Engineer: An exposed methionine sits in a loop of our target, a thioredoxin family protein from Eubacteriales, and the binder facing it is a nanobody.

The target sequence: MKLFGLFEKKKEEKEENREERKDNISNEAKSNLEKILILGSGCDKCIELEKITKIAISDLGLDLKVQHIEDFKEIMTYGVMATPGLVINNKVVSSGRKLSLEEVKKFLEEAYKK

The starting nanobody, numbered sequentially rather than by an antibody scheme: QVQLVETGGGLVQAGGSLRLSCAASGNNFSELVLGWFRQAPGKQRELVAAISPKGETYYADSVKGRFTISRDNTKGSVYLQMNSLKPEDTAVYYCAAAFWDSYSGNERYWGRGTQVTVSS

In silico complex, binder last:
């Protein structure tokens, strides 16, 4: 099926990430790189975004945690008025928009590859 | 579709007060997140205050303790009470709305803006 190709893809990307990121990351920078944020009230759309983001992280072999931010004041500090929001590498990459798995993978690749 | 019209801007001396009003027309006002943005000449538009459908509030650090956002779901209006005004508060103030937790929320609704000028 696709499991074999998924393992090879994950293996290659993890190796590349590991060599560049781990060698150059301080403890504080490592903490920032470990966080992906989902902004929203915990609605079905926010849960769906969280699910596909976790799948994308796994598919790319990244060592990242996903945190869901539900507090209104905290969400607003990111300067968004629409949810669900996606924060990667401390940047809001999307808000109020339905993202596909491939779009999330692209955002992650841009932030954590090269 | 939501249309937003701001009123209440004007010229005021430092230390004074103004109250901005924004009337919303359209459906489902009670489901909107409402906010006030401002843009000073040569600067980027910034979020000043916001209020959720449940009445939760957010204020930028520069206005905390001086500005108060409120909403009246019966009238379909959002307000910004601005006290202890400073010359740095001079800007065009925009009313904004979006549906919370909605994919149609990529479309944010904006008013035309109202000028606030604070003289020293």
């Amino acid at each position: 099926m696709k499991l074999f190709g998924l393992f090879e893809k994950k293996k290659e990307e993890k190796e590349e990430n590991r060599e560049e990121r781990k060698d150059n990351i301080s403890n504080e920078a490592k903490s920032n790189l470990e966080k992906i944020l989902i902004l929203g009230s915990g609605c079905d759309k926010c849960i769906e975004l969280e699910k596909i983001t976790k799948i994308a992280i796994s598919d790319l072999g990244l060592d990242l945690k996903v945190q869901h931010i539900e507090d209104f004041k905290e969400i607003m500090t990111y300067g968004v008025m629409a949810t669900p929001g996606l924060v990667i590498n401390n940047k809001v990459v999307s808000s109020g928009r339905k993202l596909s798995l491939e779009e999330v993978k692209k955002f992650l690749e841009e932030a954590y590859k090269k | 579709q939501v249309q937003l019209v701001e009123t209440g801007g004007g010229l005021v001396q430092a230390g004074g007060s103004l109250r901005l009003s924004c009337a919303a027309s359209g459906n489902n006002f009670s489901e909107l997140v409402l906010g006030w943005f401002r843009q000073a000449p040569g600067k980027q538009r910034e979020l000043v205050a916001a209020i959720s459908p449940k009445g939760e509030t957010y204020y930028a650090d520069s206005v905390k303790g001086r500005f108060t956002i409120s909403r009246d779901n019966t009238k379909g209006s959002v307000y910004l009470q601005m006290n202890s005004l400073k010359p740095e508060d001079t800007a065009v103030y925009y009313c904004a709305a979006a549906f919370w937790d909605s994919y149609s929320g990529n479309e944010r609704y904006w008013g035309r803006g109202t000028q606030v000028t604070v003289s020293s």

How do they meet?

Analyst: Every structure and binding outcome here is predicted, not measured. That methionine, target Met81, lies against binder Val33, Phe37 and CDR3. CDR2 covers the target's helical Phe72, Met76 and Thr77, while CDR3 hydrogen-bonds to target Ser41, Thr83 and Gly96.

Engineer: What does the trial of Ser52Pro/Tyr58Trp/Asp101Phe/Gly105Pro give?

Analyst: It is predicted to bind far more weakly than the start. Binder Phe101 touches target Ser41 but cannot make aspartate's side-chain hydrogen bonds to Ser41 and Thr83. That loss may outweigh a new salt bridge from binder Glu56 to target Lys73.

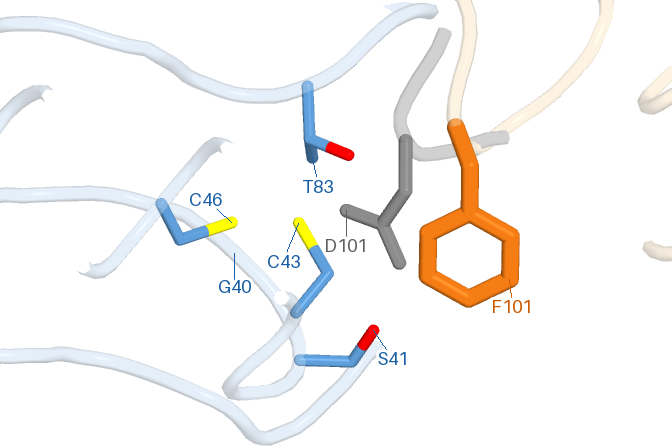
Asp101Phe beside target Ser41, Cys43 and Thr83, with the old side chain gray, the new one orange and target residues blue. The close-ups each come from a single predicted structure, whose polar contacts are dashed; the text follows the consensus of the predictions, so the two can differ.

Engineer: And Trp100Leu, in CDR3?

Analyst: This is predicted to bind more tightly and becomes the current lead. Tryptophan touches target Phe72, Ile75, Met76, Met81 and Thr83, whereas leucine keeps only Thr83. The contacts don't explain the gain, though a smaller side chain may let the loop settle more easily.

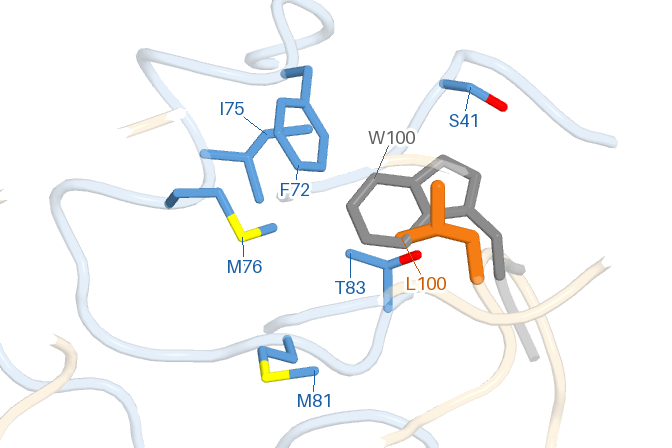
Trp100Leu with target Phe72, Met76, Met81 and Thr83.

Engineer: What about adding Ser52Ile/Glu56Val/Ser102Thr/Gly105Ile?

Analyst: Predicted binding is far weaker, with no reliable placement. In the current lead, binder Ser52 and Glu56 touch target Phe72, while binder Ser102 and Gly105 pair backbones with target Thr83 and Gly96. Branched side chains might distort that pairing.

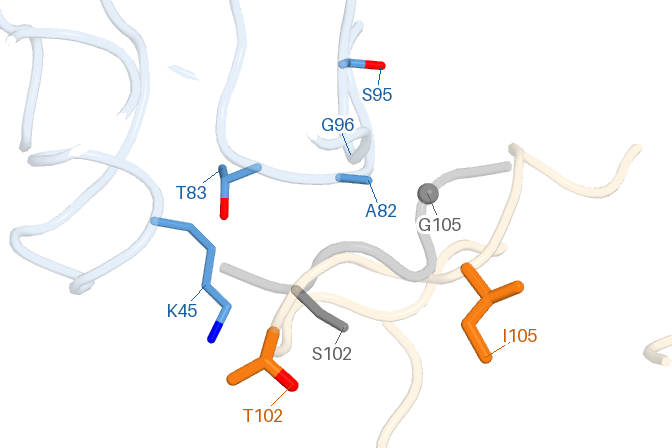
Ser102Thr/Gly105Ile near target Thr83 and Gly96.

Engineer: Ala96Tyr alone?

Analyst: It is predicted to bind more weakly. At the base of CDR3, tyrosine still touches target Met81, but binder Ala98 loses target Met81 and Ala82, and binder Leu100 loses target Thr83. The ring may prop its neighbours away.

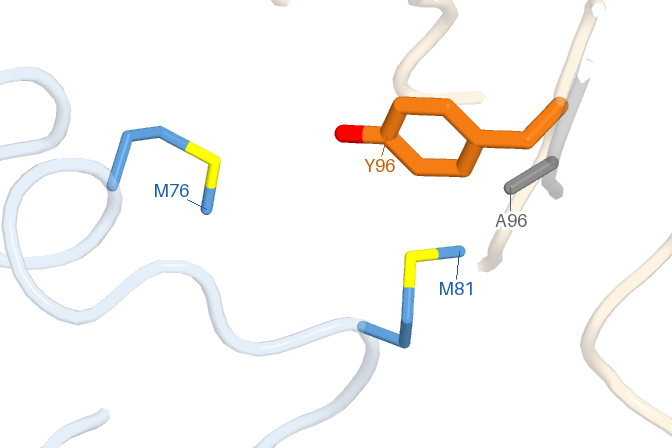
Ala96Tyr beside target Met76 and Met81.

Engineer: How does Ser52Lys fare?

Analyst: Predicted binding is about the same, so serine stays. Either residue rests against target Phe72, suggesting that this CDR2 position has room for a long, flexible side chain.

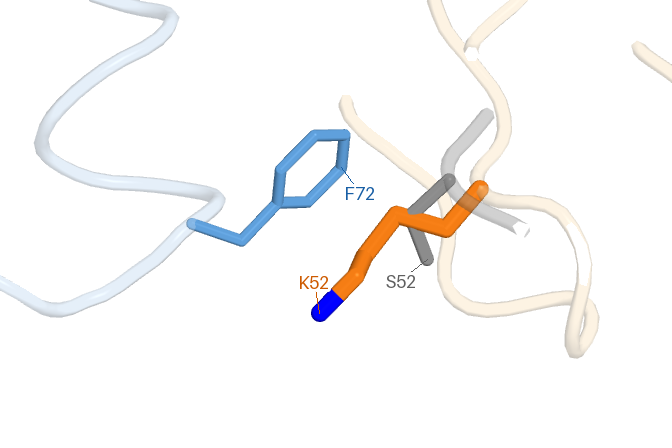
Ser52Lys beside target Phe72.

Engineer: And Gly35Val/Tyr58Arg/Asp101Lys/Tyr103Asp?

Analyst: That variant is predicted to bind far more weakly, and its position is uncertain. It reverses the charge facing target Ser41 and Thr83, and removes the rings covering target Met76 and Pro84. Any of these could contribute.

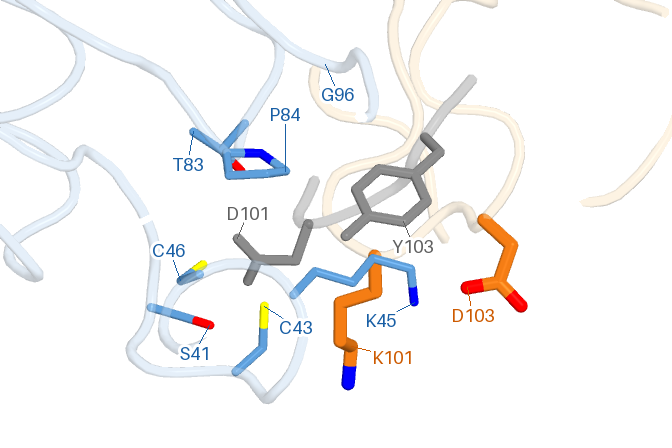
Asp101Lys/Tyr103Asp overlaid on the earlier pose, near target Ser41, Lys45 and Thr83.

Engineer: What happens with Gly35Asn/Ala50Tyr/Ile51Trp/Tyr103Trp?

Analyst: Much weaker binding is predicted, without a dependable structure. Every change adds bulk. Binder Ala50 already lies against target Phe72 and Met76, so crowding there is plausible, but this trial doesn't isolate it.

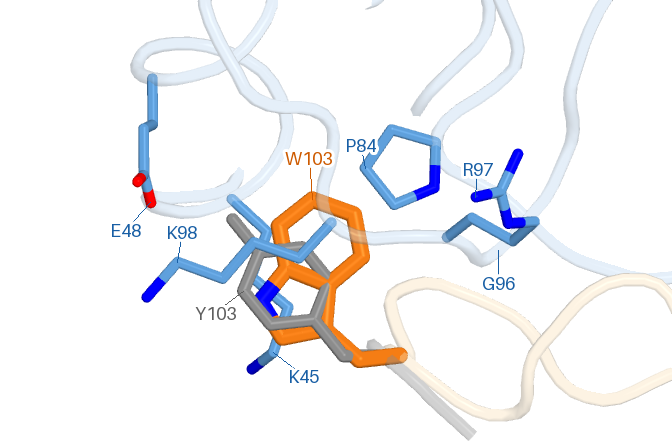
Tyr103Trp among target Lys45, Glu48, Pro84 and Arg97.

Engineer: Thr57Leu/Ala96Leu/Ser102Asn/Ser104Ala?

Analyst: The combination is predicted to bind more weakly. Binder Leu96 retains target Met81, and binder Asn102 retains the backbone bond to target Thr83. Binder Ala104 gains a backbone bond to target Gly96, while binder Tyr103 loses its hydrogen bond to target Glu48. That exchange doesn't clearly explain the decline.

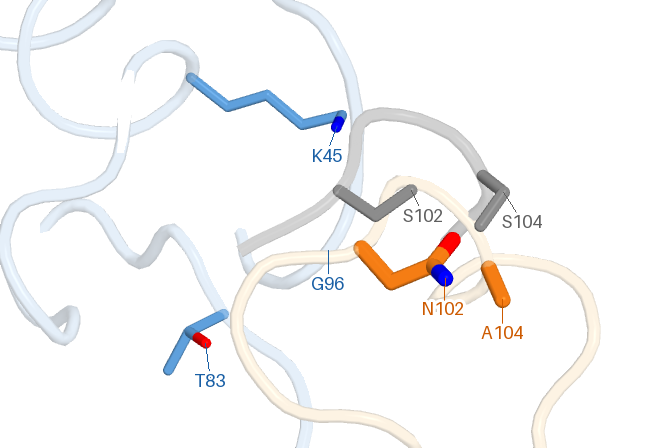
Ser102Asn/Ser104Ala near target Thr83 and Gly96.

Engineer: What does Tyr58Ile do by itself?

Analyst: It makes predicted binding far weaker. This CDR2 tyrosine covers target Met76 and Thr77, whereas isoleucine meets Lys73 and Met76. Binder Leu47 and Ala50 both lose target Met76, so the broad ring probably helps seat the surrounding surface on the helix.

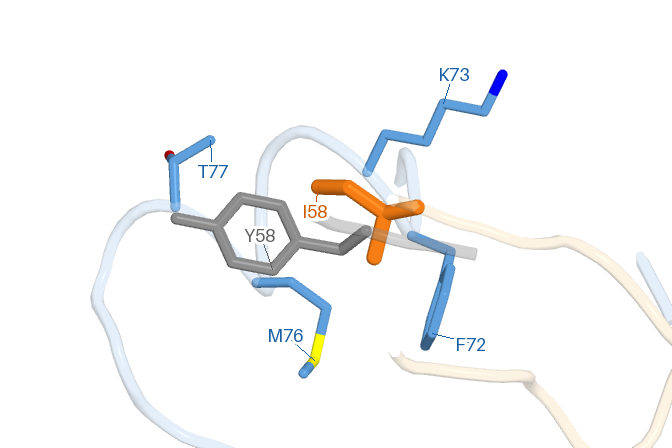
Tyr58Ile with target Lys73, Met76 and Thr77.

Engineer: And Gly35Arg/Ala96Gly/Asp101His/Tyr103His?

Analyst: This is predicted to bind much more weakly. Binder Arg35 gains hydrogen bonds to the target backbone at Val80 and Met81, but binder Gly96 loses steady contact. The histidines forfeit the old residues' bonds to target Ser41, Thr83 and Glu48, which the arginine apparently cannot offset.

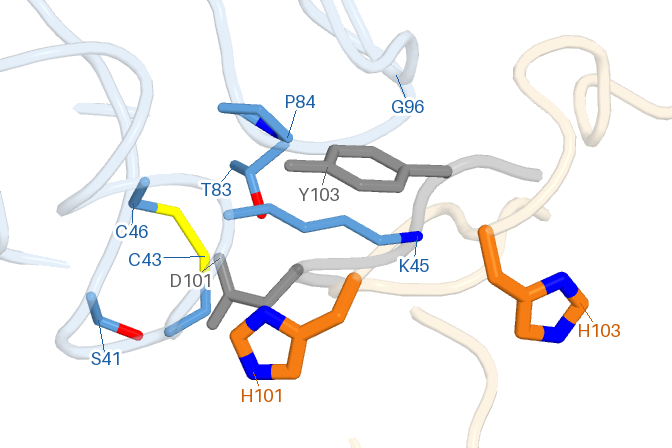
Asp101His/Tyr103His near target Ser41, Cys43, Lys45 and Thr83.

Engineer: How about Val33Trp/Glu56Trp/Asp101Gln/Gly105His?

Analyst: Far weaker binding is expected, and no trustworthy arrangement emerges. The tryptophans may crowd target Phe72, and glutamine, longer than aspartate and uncharged, may fit target Ser41 and Thr83 poorly.

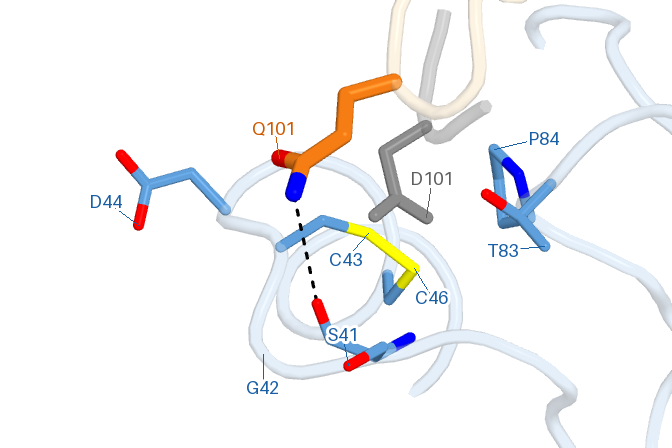
Asp101Gln beside target Ser41, Cys43 and Thr83.

Engineer: Tyr58Val/Tyr103Phe/Ser104Phe/Asn106Lys?

Analyst: It is predicted to bind far more weakly, with its new contacts unresolved. Binder position 58 loses its ring, as it does with isoleucine, and binder Phe103 lacks the hydroxyl to bond with target Glu48.

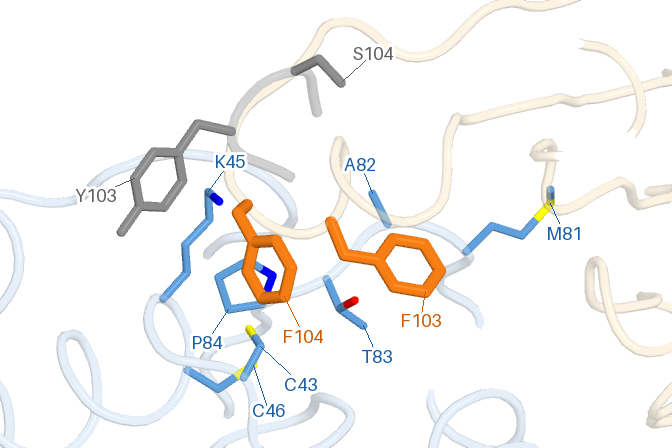
Tyr103Phe/Ser104Phe overlaid on the earlier pose, near target Lys45, Thr83 and Pro84.

Engineer: What comes of Gly35Ser/Ala50Thr/Ala96Leu/Tyr103Asp?

Analyst: Predicted binding is much weaker, and the nanobody cannot be placed reliably. Small residues facing target Phe72, Met76 and Met81 all grow, perhaps spoiling a close fit. The aspartate's effect can't be separated from theirs.

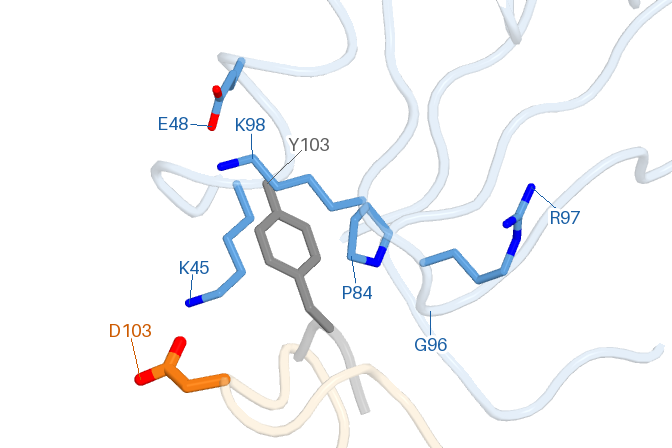
Tyr103Asp overlaid on the earlier pose, near target Lys45, Glu48 and Pro84.

Engineer: And Ala98Phe/Phe99Asn/Tyr103Asp/Ser104Asp, all in CDR3?

Analyst: This is predicted to bind more tightly, so these changes join Trp100Leu in the current lead. The nanobody shifts: its Phe98 reaches target Met76 as well as Met81, and its Leu100 gains target Phe72, Met76 and Met81. Binder Asp103 trades tyrosine's contacts for a salt bridge with target Lys45, while binder positions 99 and 104 still only graze the surface. Fuller hydrophobic packing and charge pairing may both help, but no single change can take the credit.

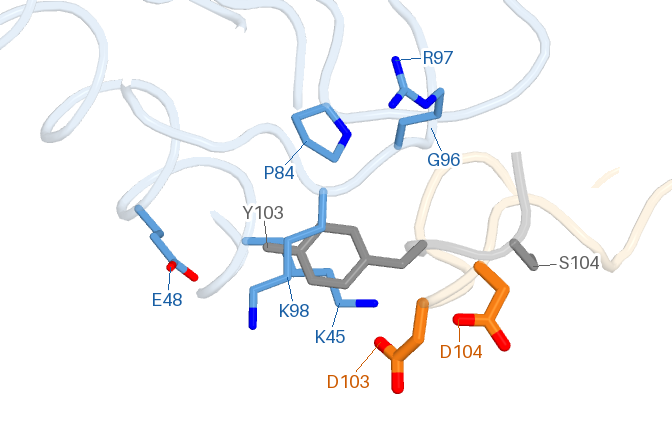
Tyr103Asp/Ser104Asp near target Lys45, Glu48 and Gly96.

Engineer: From there, Thr57Gly/Tyr58Pro/Leu100Ala/Gly105His?

Analyst: The prediction is far weaker binding, with no convincing complex. Proline removes the ring over target Met76 and Thr77, and alanine is probably too short to replace leucine against target Phe72 and both methionines.

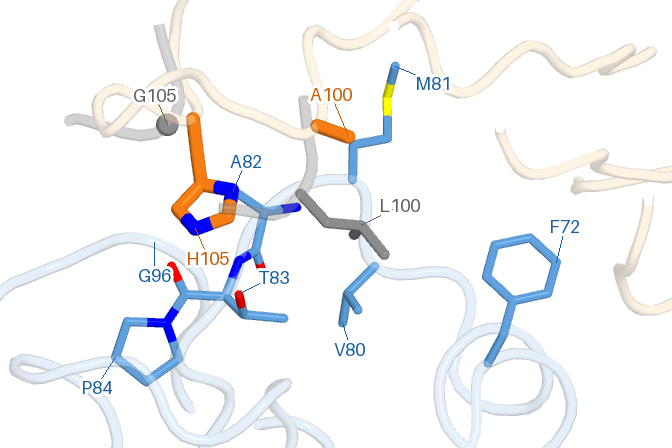
Leu100Ala/Gly105His overlaid on the earlier pose, near target Phe72, Met81 and Gly96.

Engineer: What about Ser52Thr/Phe98Trp/Asp104Asn/Arg108Gly?

Analyst: It is predicted to bind far more weakly. Binder Trp98 gains a hydrogen bond to target Met81's backbone, but both it and binder Ala50 lose target Met76. Removing binder Arg108 also gives up a contact with target Met81. Poorer coverage of the methionines is a plausible cause.

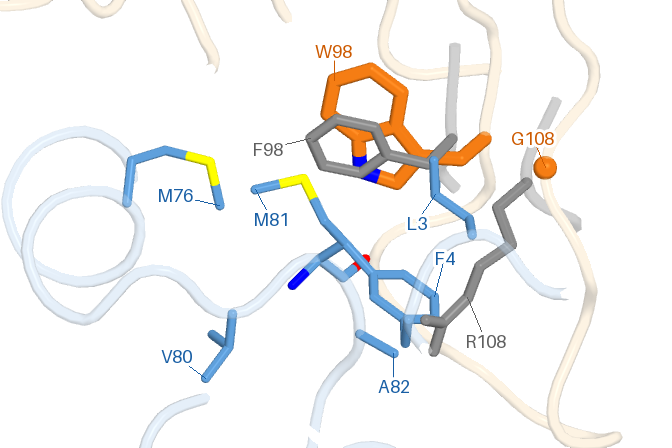
Phe98Trp/Arg108Gly with target Met76 and Met81.

Engineer: Ala50Leu/Ile51Val/Asp103Asn/Gly105Ile?

Analyst: Weaker binding is predicted. Binder Asn103 touches target Gly96 instead of forming the salt bridge to Lys45. Binder Leu50 keeps alanine's partners, but binder Leu47 and Phe98 lose target Met76. Either loss could matter.

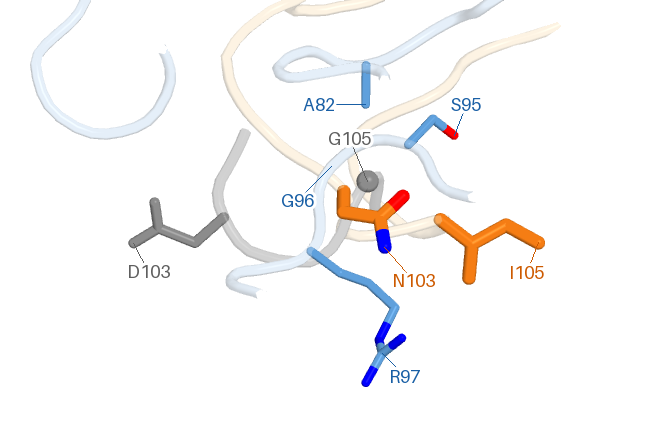
Asp103Asn/Gly105Ile near target Gly96 and Arg97, with the old binder overlaid on the new pose.

Engineer: And Ala50Lys/Phe98Leu/Asn99Lys/Leu100Phe?

Analyst: That is predicted to bind much more weakly, with no reliable geometry. Binder Lys50 would bring charge against target Phe72 and Met76, while the changes at binder positions 98 and 100 reshape the surface covering that same hydrophobic patch.

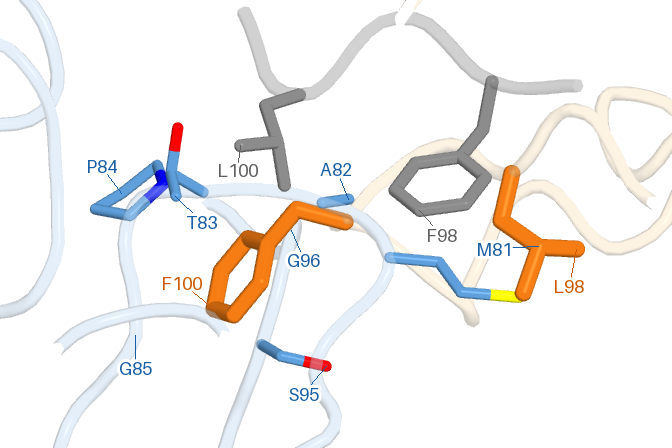
Phe98Leu/Leu100Phe overlaid on the earlier pose, near target Met81, Ala82 and Thr83.

Engineer: Which design comes out best overall?

Analyst: The one carrying Ala98Phe/Phe99Asn/Trp100Leu/Tyr103Asp/Ser104Asp. It is predicted to bind far more tightly than the start, with moderate confidence in its modelled interface.

Its sequence: QVQLVETGGGLVQAGGSLRLSCAASGNNFSELVLGWFRQAPGKQRELVAAISPKGETYYADSVKGRFTISRDNTKGSVYLQMNSLKPEDTAVYYCAAFNLDSDDGNERYWGRGTQVTVSS

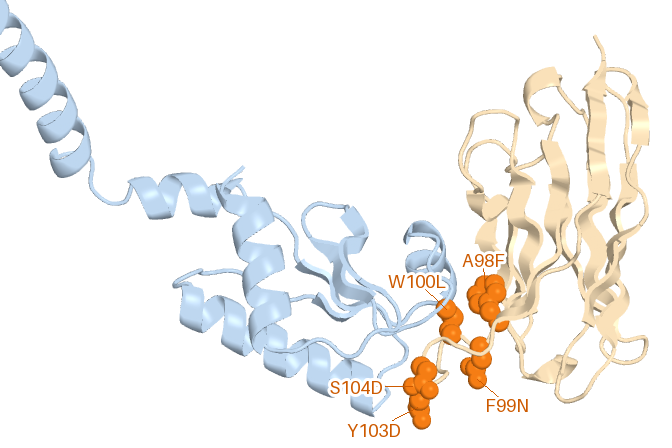
The final complex, with the target pale blue, the binder pale orange and side chains that differ from the start as orange spheres.

Engineer: So what does this target want from a binder?

Analyst: The predictions favor a fitted hydrophobic surface over target Phe72, Met76 and Met81. On the binder, that means leucine rather than tryptophan at 100, tyrosine at 58 and a small residue at 96, each supported by a single change. Phe98 and a small residue at 50 also seem to suit, though that evidence comes from combined changes.

Beside this patch, they favor binder Asp101 hydrogen-bonding to target Ser41 and Thr83, a CDR3 backbone paired with that threonine and, in the remodelled loop, binder Asp103 facing target Lys45. They disfavor losing the binder's ring at 58, adding bulk at 96, and combinations that replace Asp101 or uncover target Met76.